# Reading a nanobody interface on an endonuclease

The target is an endonuclease, an enzyme that cuts within nucleic acid strands, and its sequence here may represent just one domain. The site lies near the C-terminus, on helical segments and their adjoining loops.

Target sequence: MSETPWWLYLLDCDGRLYTGISTDPQRRYQEHLSGGPKGARFTRAATQVSLLWSAEIGDRSLALRAEHRLRKLPRTRKLAVIEASLDGPAIKTLLSL

Starting nanobody (VHH) sequence: QVQLVETGGGLVQPGGSLKLSCAASGSSISRYIMGWYRQAPGKQRELVATMTRRGVILSEDSVKGRFTISRDNAKNTVYLQMNSLKPEDTAVYYCNARDPYRPGVQYWGQGTQVTVSS

Here is the predicted structure of the unmutated complex.
């Protein structure tokens, strides 16, 4: 059995973008959607939450660095990442990892 | 479903230019997110530039301003214009087509060698 890799993802929360990491983006998305104590403060008030994009990154340390750098990108660049459907290797290149 | 053949690689001096072509067959490139990747010896394949169906372009920082991706749907061909070439650009360059409606479905060419040497 291989180690479960960490993923980088983007959510739409009532038109605003949220950046996160998880070993299971679908489960984490469901936690955000529920709005309970496991959700992030950013997402708890949202009425519409959608998982827009995710990509496999690797170990937790690398995923944390990817999250930090993606979060800093302008909205237009984040939207381009989603539209281009970048995979793990491509997003790592874009973020200089 | 789509077959991709890259051409235009070669040996060039630093500061020179090359234009790579990626001829597609079997399907129209208008259906795909098109891209160029490169792989230097001993390194992982990395994104150079990609273009969505609407024409949105993403390029890695090291090639911005020097490399331009374009497509010609009528010729079913994607291009990479490479200017101000540097030795660090030496790599095999691959054309890529990704299906925006079928996750994980993508197609690669066999690559073309670009060598930048003084």
């Amino acid at each position: 059995m291989s180690e479960t890799p960490w993923w980088l993802y983007l959510l739409d929360c009532d038109g605003r973008l949220y950046t996160g990491i998880s070993t299971d983006p679908q489960r984490r998305y469901q936690e955000h959607l529920s709005g309970g104590p496991k959700g992030a403060r950013f997402t708890r008030a949202a009425t519409q939450v959608s998982l827009l994009w995710s990509a496999e990154i690797g170990d937790r340390s690398l995923a944390l660095r990817a999250e930090h750098r993606l979060r800093k990108l302008p909205r237009t660049r984040k939207l381009a990442v989603i539209e281009a459907s970048l995979d793990g290797p491509a997003i790592k290149t874009l973020l200089s990892l | 479903q789509v077959q991709l053949v890259e051409t235009g690689g070669g040996l060039v001096q630093p500061g020179g230019s090359l234009k790579l072509s990626c001829a597609a067959s079997g399907s129209s490139i208008s259906r795909y997110i098109m891209g160029w990747y490169r792989q230097a010896p001993g390194k992982q394949r990395e994104l150079v530039a990609t273009m969505t169906r609407r024409g949105v372009i993403l390029s890695e920082d090291s090639v911005k301003g020097r490399f331009t991706i374009s497509r010609d749907n009528a010729k079913n061909t994607v291009y990479l214009q490479m200017n101000s070439l540097k030795p660090e650009d030496t790599a095999v360059y691959y054309c890529n087509a990704r299906d925006p409606y079928r996750p994980g479905v993508q197609y690669w060419g066999q690559g073309t060698q670009v060598t930048v040497s003084s």

Numbering is sequential along each chain and follows no antibody scheme. All structures and binding outcomes here are predictions from modelled interfaces, not measurements. Each mutant carries replacements in the binder and is compared with the reference, the best design so far.

Initially, the binder's CDR2 lies against target Ala80, Val81, Glu83, Ala84 and Leu86. CDR1 reaches target Ala84, CDR3 reaches Ser85, and the framework meets Ala90 and Thr93.

## The CDRs around target Glu83 and Ala84

Predicted affinity for the I33V, T52V, S59Y mutant falls sharply. In the reference, binder Ile33 in CDR1 rests on target Ala84. In CDR2, Thr52 hydrogen-bonds to target Glu83, while Ser59 only grazes Arg77 and Leu94. Valine lacks threonine's hydroxyl and tyrosine adds bulk, but the mutant has no reliable pose to show which matters.

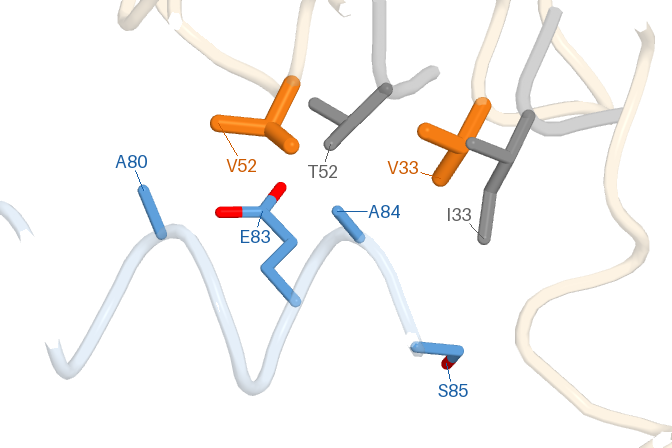
T52V and I33V near target Glu83 and Ala84, with old side chains gray, new ones orange and target residues blue. Here and below, any dashes link polar atoms that lie close in one sampled model; the text follows the consensus of the predictions, so the two can differ.

Scoring R54K, V56H, R98Y suggests much poorer binding. These replacements alter binder Arg54's salt bridge to target Glu83, Val56's packing against Ala80 and Glu83, and CDR3 Arg98's hydrogen bond to the Ser85 backbone. Lysine keeps the charge, but histidine and tyrosine bring rigid rings. No dependable pose emerges, and the causes cannot be separated.

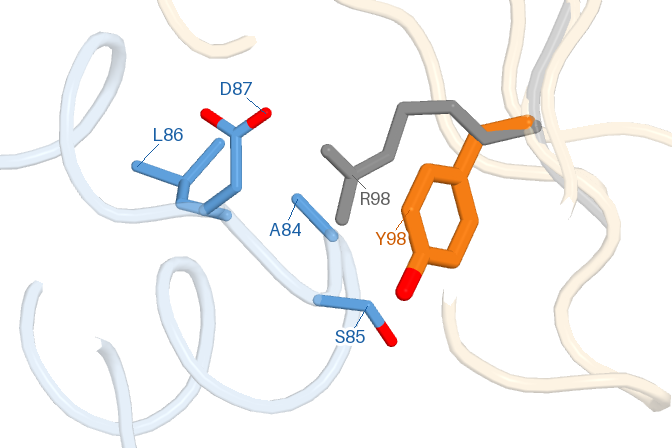
R98Y, overlaid on the reference pose, near target Ala84, Ser85, Leu86 and Asp87.

For I33A, the predicted verdict is improved binding. Alanine still meets target Ala84. Binder Thr52 loses its hydrogen bond to Glu83 but gains packing on Ala80, and binder Leu58 loses contact with Leu86. The smaller side chain may let the neighbouring CDR2 settle differently against the helix. This mutant becomes the reference.

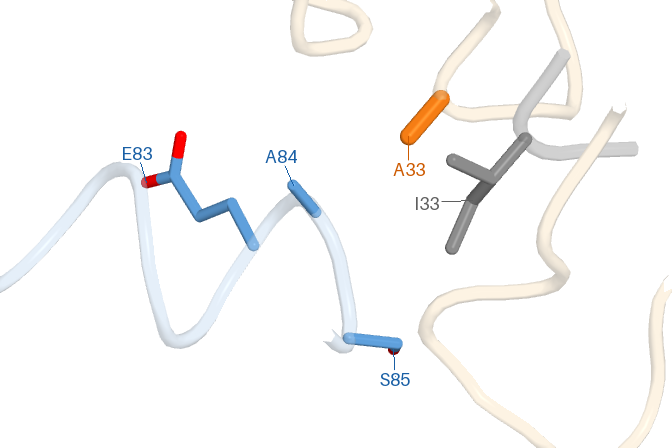
I33A beside target Glu83, Ala84 and Ser85.

G104Q is expected to make the binder hold the target less well. Neither glycine nor glutamine makes a lasting target contact from this CDR3 position, so the contacts offer no explanation.

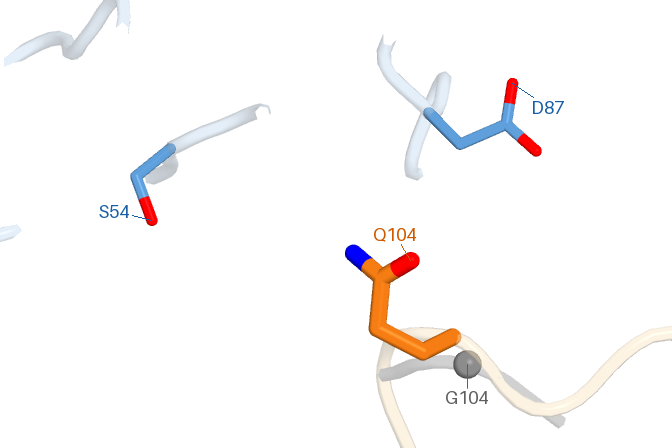
G104Q with target Ser54 and Asp87.

## CDR2 and the patch around target Val81

Modelling places T50L, L58Y, P100K far below the reference. In the reference, binder Leu58 of CDR2 sits on the nonpolar patch of target Ala80, Val81 and Leu94. Binder Thr50 brushes Ala84 and Leu86, and Pro100 in CDR3 brushes Glu83 and Ser85. All the new side chains are larger, so crowding is plausible, though the pose is too uncertain to tell.

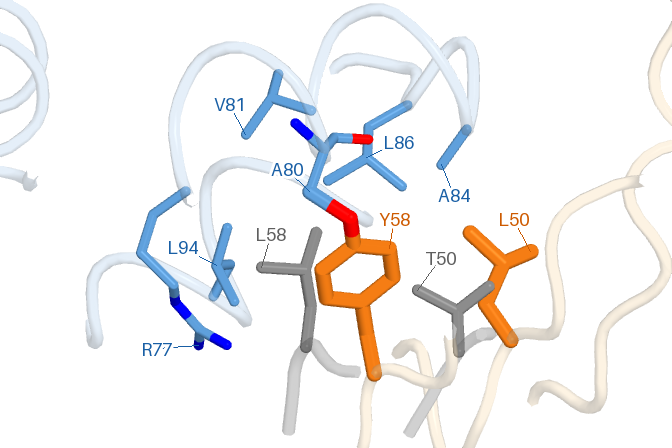
L58Y and T50L near target Ala80, Val81, Ala84, Leu86 and Leu94.

Predicted affinity drops steeply with L58F, S59R, P100A. Phenylalanine keeps binder position 58 hydrophobic but presents a flat ring to the same patch. Arginine adds charge where serine skims target Leu94, and alanine removes proline's backbone constraint. The model finds no convincing arrangement.

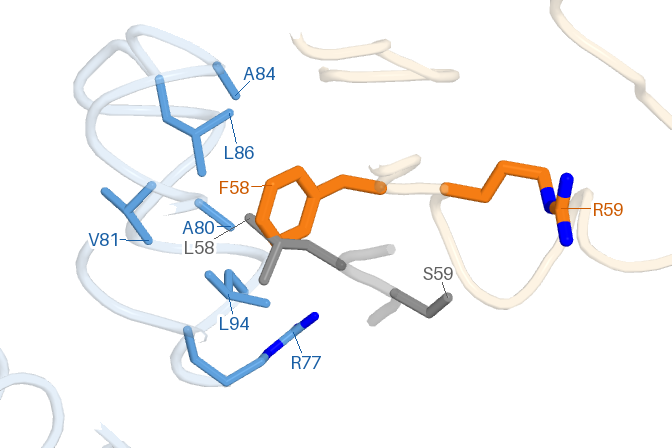
L58F and S59R near target Arg77, Ala80, Val81 and Leu94.

Scoring L58I, S59N, D99W points to far weaker binding. Isoleucine moves the branch of binder Leu58 toward the backbone, asparagine enlarges Ser59, and tryptophan replaces a CDR3 aspartate that hardly reaches target Ser85. Without a trustworthy pose, the loss cannot be assigned to any one replacement.

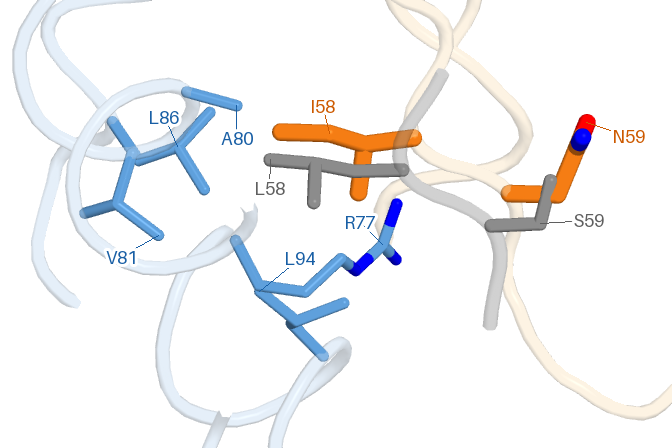
L58I and S59N near target Ala80, Val81, Leu86 and Leu94.

## The polar contacts at target Arg77, Glu83 and Ser85

The computed verdict on A33V, R54T, S59L is greatly worsened binding. Binder Val33 touches target Glu83 as well as Ala84, but Thr54 cannot keep arginine's salt bridge to Glu83, and Leu59 only skims Arg77 and Leu94. Binder Ile57 also loses its backbone hydrogen bond to Arg77, and Arg98 its bond to the Ser85 backbone. The added packing probably cannot repay these polar losses.

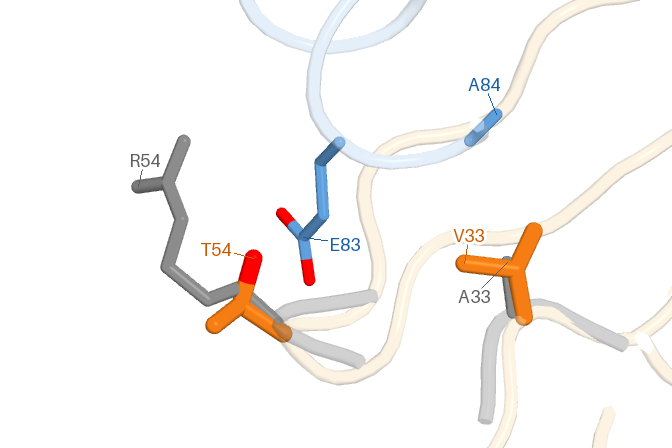
A33V and R54T beside target Glu83 and Ala84.

Together, A33H, R98N and P100L are predicted to make the nanobody bind much worse. In the reference, binder Arg98 bonds to the target's Ser85 backbone and forms a salt bridge with Asp87, which neutral asparagine cannot do. Histidine adds bulk facing target Ala84, and leucine removes the proline near Glu83. The resulting pose is unreliable.

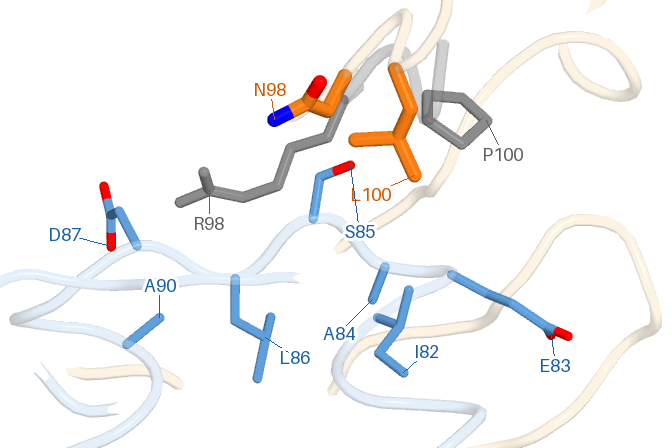
R98N and P100L, overlaid on the reference pose, near target Glu83, Ala84, Ser85 and Asp87.

Scoring puts R54K, L58I, R98N far beneath the reference in predicted binding. Binder Lys54 does not hold target Glu83, although neighbouring Arg53 now engages it. Binder Asn98 bonds to the Ala84 backbone but gives up the Asp87 salt bridge. Binder Ile58 keeps leucine's partners, while framework Leu47 leaves target Thr93. Lost charge pairs and altered packing may both contribute.

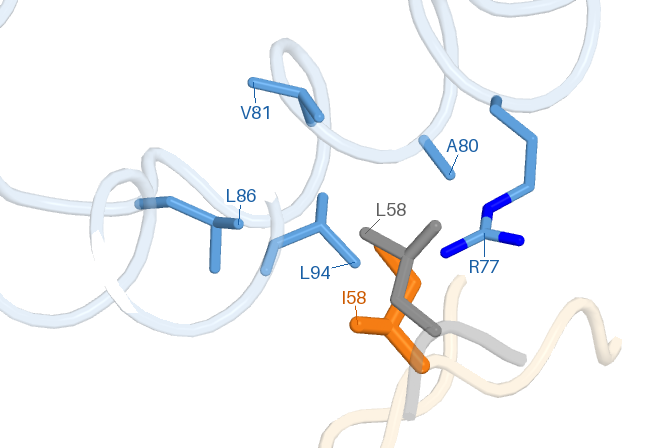
L58I against target Ala80, Val81 and Leu94.

Predicted affinity for the S59F mutant goes down. Like serine, phenylalanine makes only glancing contact with target Leu94, yet the hydrogen bonds from binder Ile57 to Arg77 and from Arg98 to Ser85 disappear. The ring may shift the binder without adding useful packing.

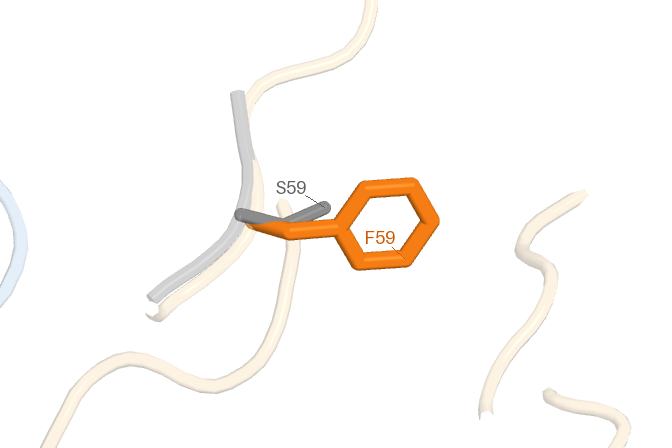
S59F, with no target residue near enough to draw.

Scoring P100L suggests poorer binding. Leucine stays at the fringe of target Glu83 and Ser85, as proline does, but binder Arg98 loses both its hydrogen bond and its packing at Ser85. Proline's restricted backbone may help hold CDR3 in shape.

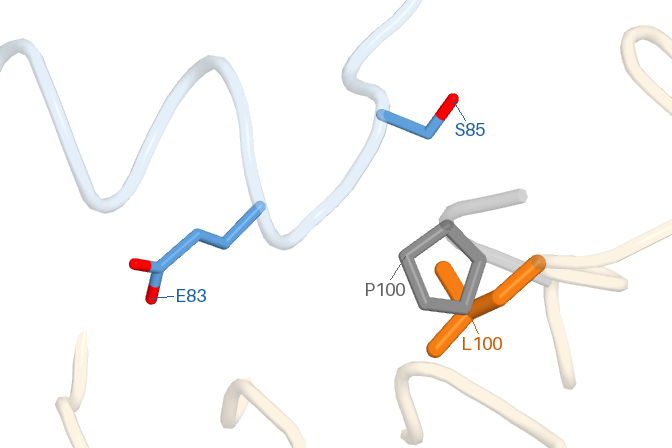
P100L near target Glu83 and Ser85.

For R54Q, I57T, S59V, the modelled verdict is stronger binding. Binder Gln54 lets go of target Glu83, and Arg53 takes over with a salt bridge, a backbone hydrogen bond and packing. Binder Thr57 keeps the bond to Arg77, as a backbone interaction allows, and Val59 remains marginal to Leu94. The handover to Arg53 may explain the gain, though no replacement is isolated. All three enter the reference.

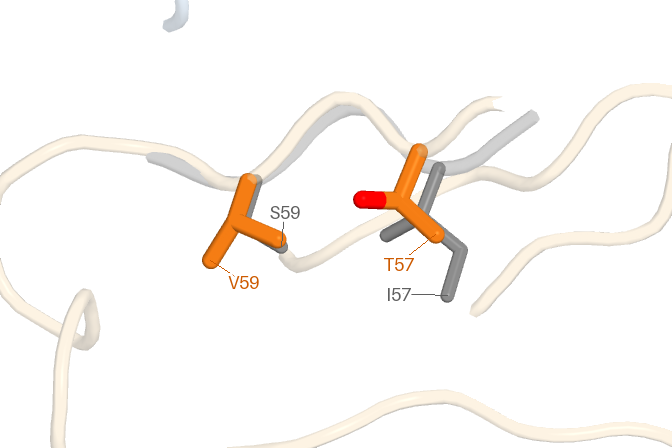
I57T and S59V, with no target residue close enough to appear.

R53H, V56I and P100I are expected to leave the binder far weaker. Histidine is shorter than arginine and mostly neutral, a poor substitute in binder Arg53's salt bridge with target Glu83. The isoleucines alter binder Val56, which rests on Ala80, and Pro100, which now rests on Glu83. No credible pose is available to test these explanations.

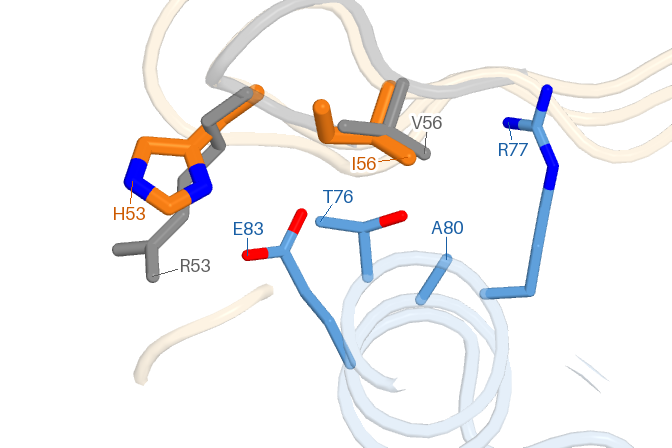
V56I and R53H near target Thr76, Arg77, Ala80 and Glu83.

## Packing from target Thr76 to Leu94

Modelling ranks T52D, R98V, G104Q above the reference. Binder Asp52 keeps threonine's packing on target Ala80 and Glu83, despite bringing like charges together. Binder Val98 gives up arginine's hydrogen bonds to the Ala84 and Ser85 backbone but retains packing on Ala84, and Gln104 still makes no steady contact. Meanwhile, binder Leu47 gains target Leu94 and Val56 gains Thr76, so broader packing may outweigh the polar costs. All three replacements are kept, including G104Q, which is unfavorable alone in the earlier background.

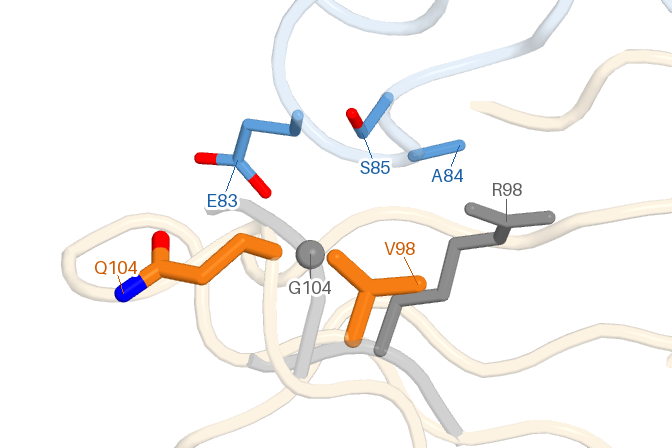
R98V and G104Q near target Glu83, Ala84 and Ser85.

Predicted affinity for the L58D mutant plunges. Binder Leu58 lies against target Arg77, Ala80, Val81 and Leu94, and with aspartate the model cannot settle on a pose. A shorter, charged side chain probably cannot fill this largely nonpolar patch or repay the cost of shedding water, even with Arg77 nearby.

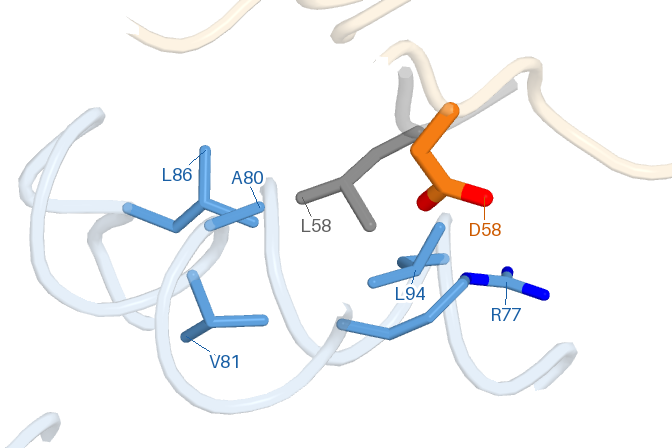
L58D, overlaid on the reference pose, near target Arg77, Ala80, Val81 and Leu94.

Scoring D52S, L58I, Q106R indicates much weaker binding. Binder Ser52 removes the like-charge pairing but loses aspartate's packing, and Ile58 no longer packs against target Arg77. In CDR3, Arg106 bonds to the Ser85 backbone, which glutamine only grazes, and Pro103 also bonds to Ser85. However, binder Leu47 leaves target Thr93 and Leu94, and Val56 leaves Thr76. The new hydrogen bonds apparently do not compensate for the lost packing.

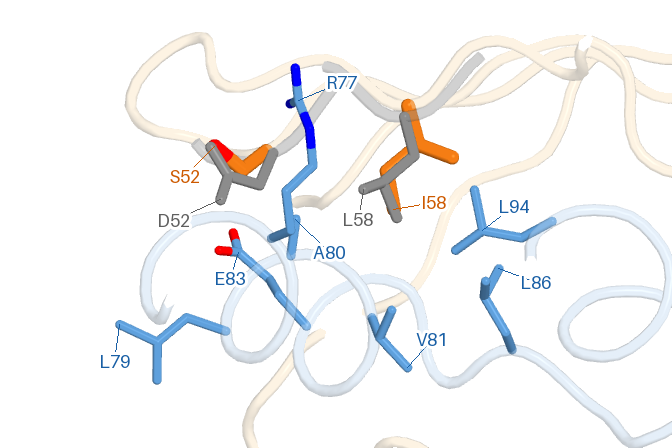
L58I and D52S near target Arg77, Ala80, Val81, Glu83 and Leu94.

The predicted verdict on A33N, L58F, V59P is a large loss of binding. Asparagine puts a larger, polar group where binder Ala33 meets target Glu83 and Ala84. Phenylalanine reshapes the contact with the Val81 patch, and proline constrains the adjacent backbone near target Leu94. Any of these could contribute, and no reliable pose distinguishes them.

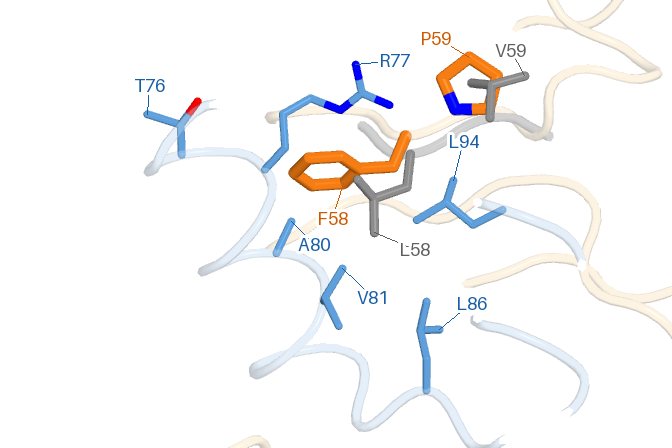
L58F and V59P, overlaid on the reference pose, near target Arg77, Ala80, Val81 and Leu94.

## The interface as a whole

The best design carries I33A, T52D, R54Q, I57T, S59V, R98V and G104Q. It is predicted to bind far better than the starting nanobody, and its interface is modelled with confidence.

Final sequence: QVQLVETGGGLVQPGGSLKLSCAASGSSISRYAMGWYRQAPGKQRELVATMDRQGVTLVEDSVKGRFTISRDNAKNTVYLQMNSLKPEDTAVYYCNAVDPYRPQVQYWGQGTQVTVSS

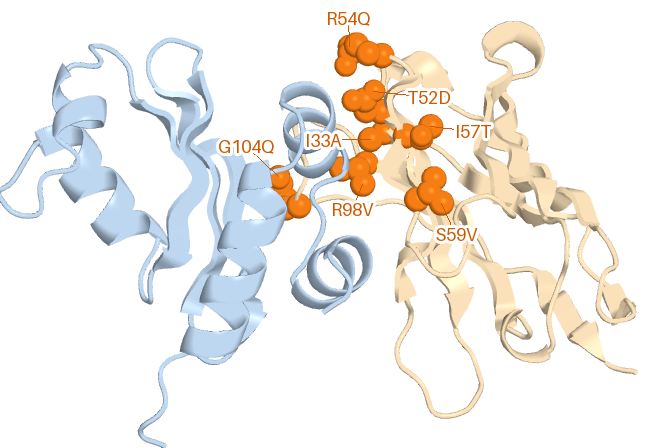
The final complex, with the target pale blue, the binder pale orange and side chains that differ from the start as orange spheres.

The predictions favor broad, largely nonpolar packing. Binder Leu58 covers target Arg77, Ala80, Val81 and Leu94. Every mutant that replaces it fares far worse, although only aspartate is tested alone. Framework Leu47 covers target Leu86, Ala90, Thr93 and Leu94, while binder Val56 meets Thr76 and Ala80. Around target Ala84, the favored side chains are compact: binder Ala33, Thr50 and Val98, with alanine preferred to isoleucine at 33.

For polar contacts, the predictions favor a positive partner for target Glu83, supplied by binder Arg53. Framework Asp61 adds a hydrogen bond to target Ser96, and Glu60 rests on Thr93. Like charges persist between binder Asp52 and target Glu83, and between binder Lys64 and target Arg77, so they appear tolerable, with no evidence that they help.

The predictions argue against a negative charge at binder position 58, an aromatic ring at 59 and the loss of Pro100, and they favor keeping the packing across the site over trading it for hydrogen bonds at its edge.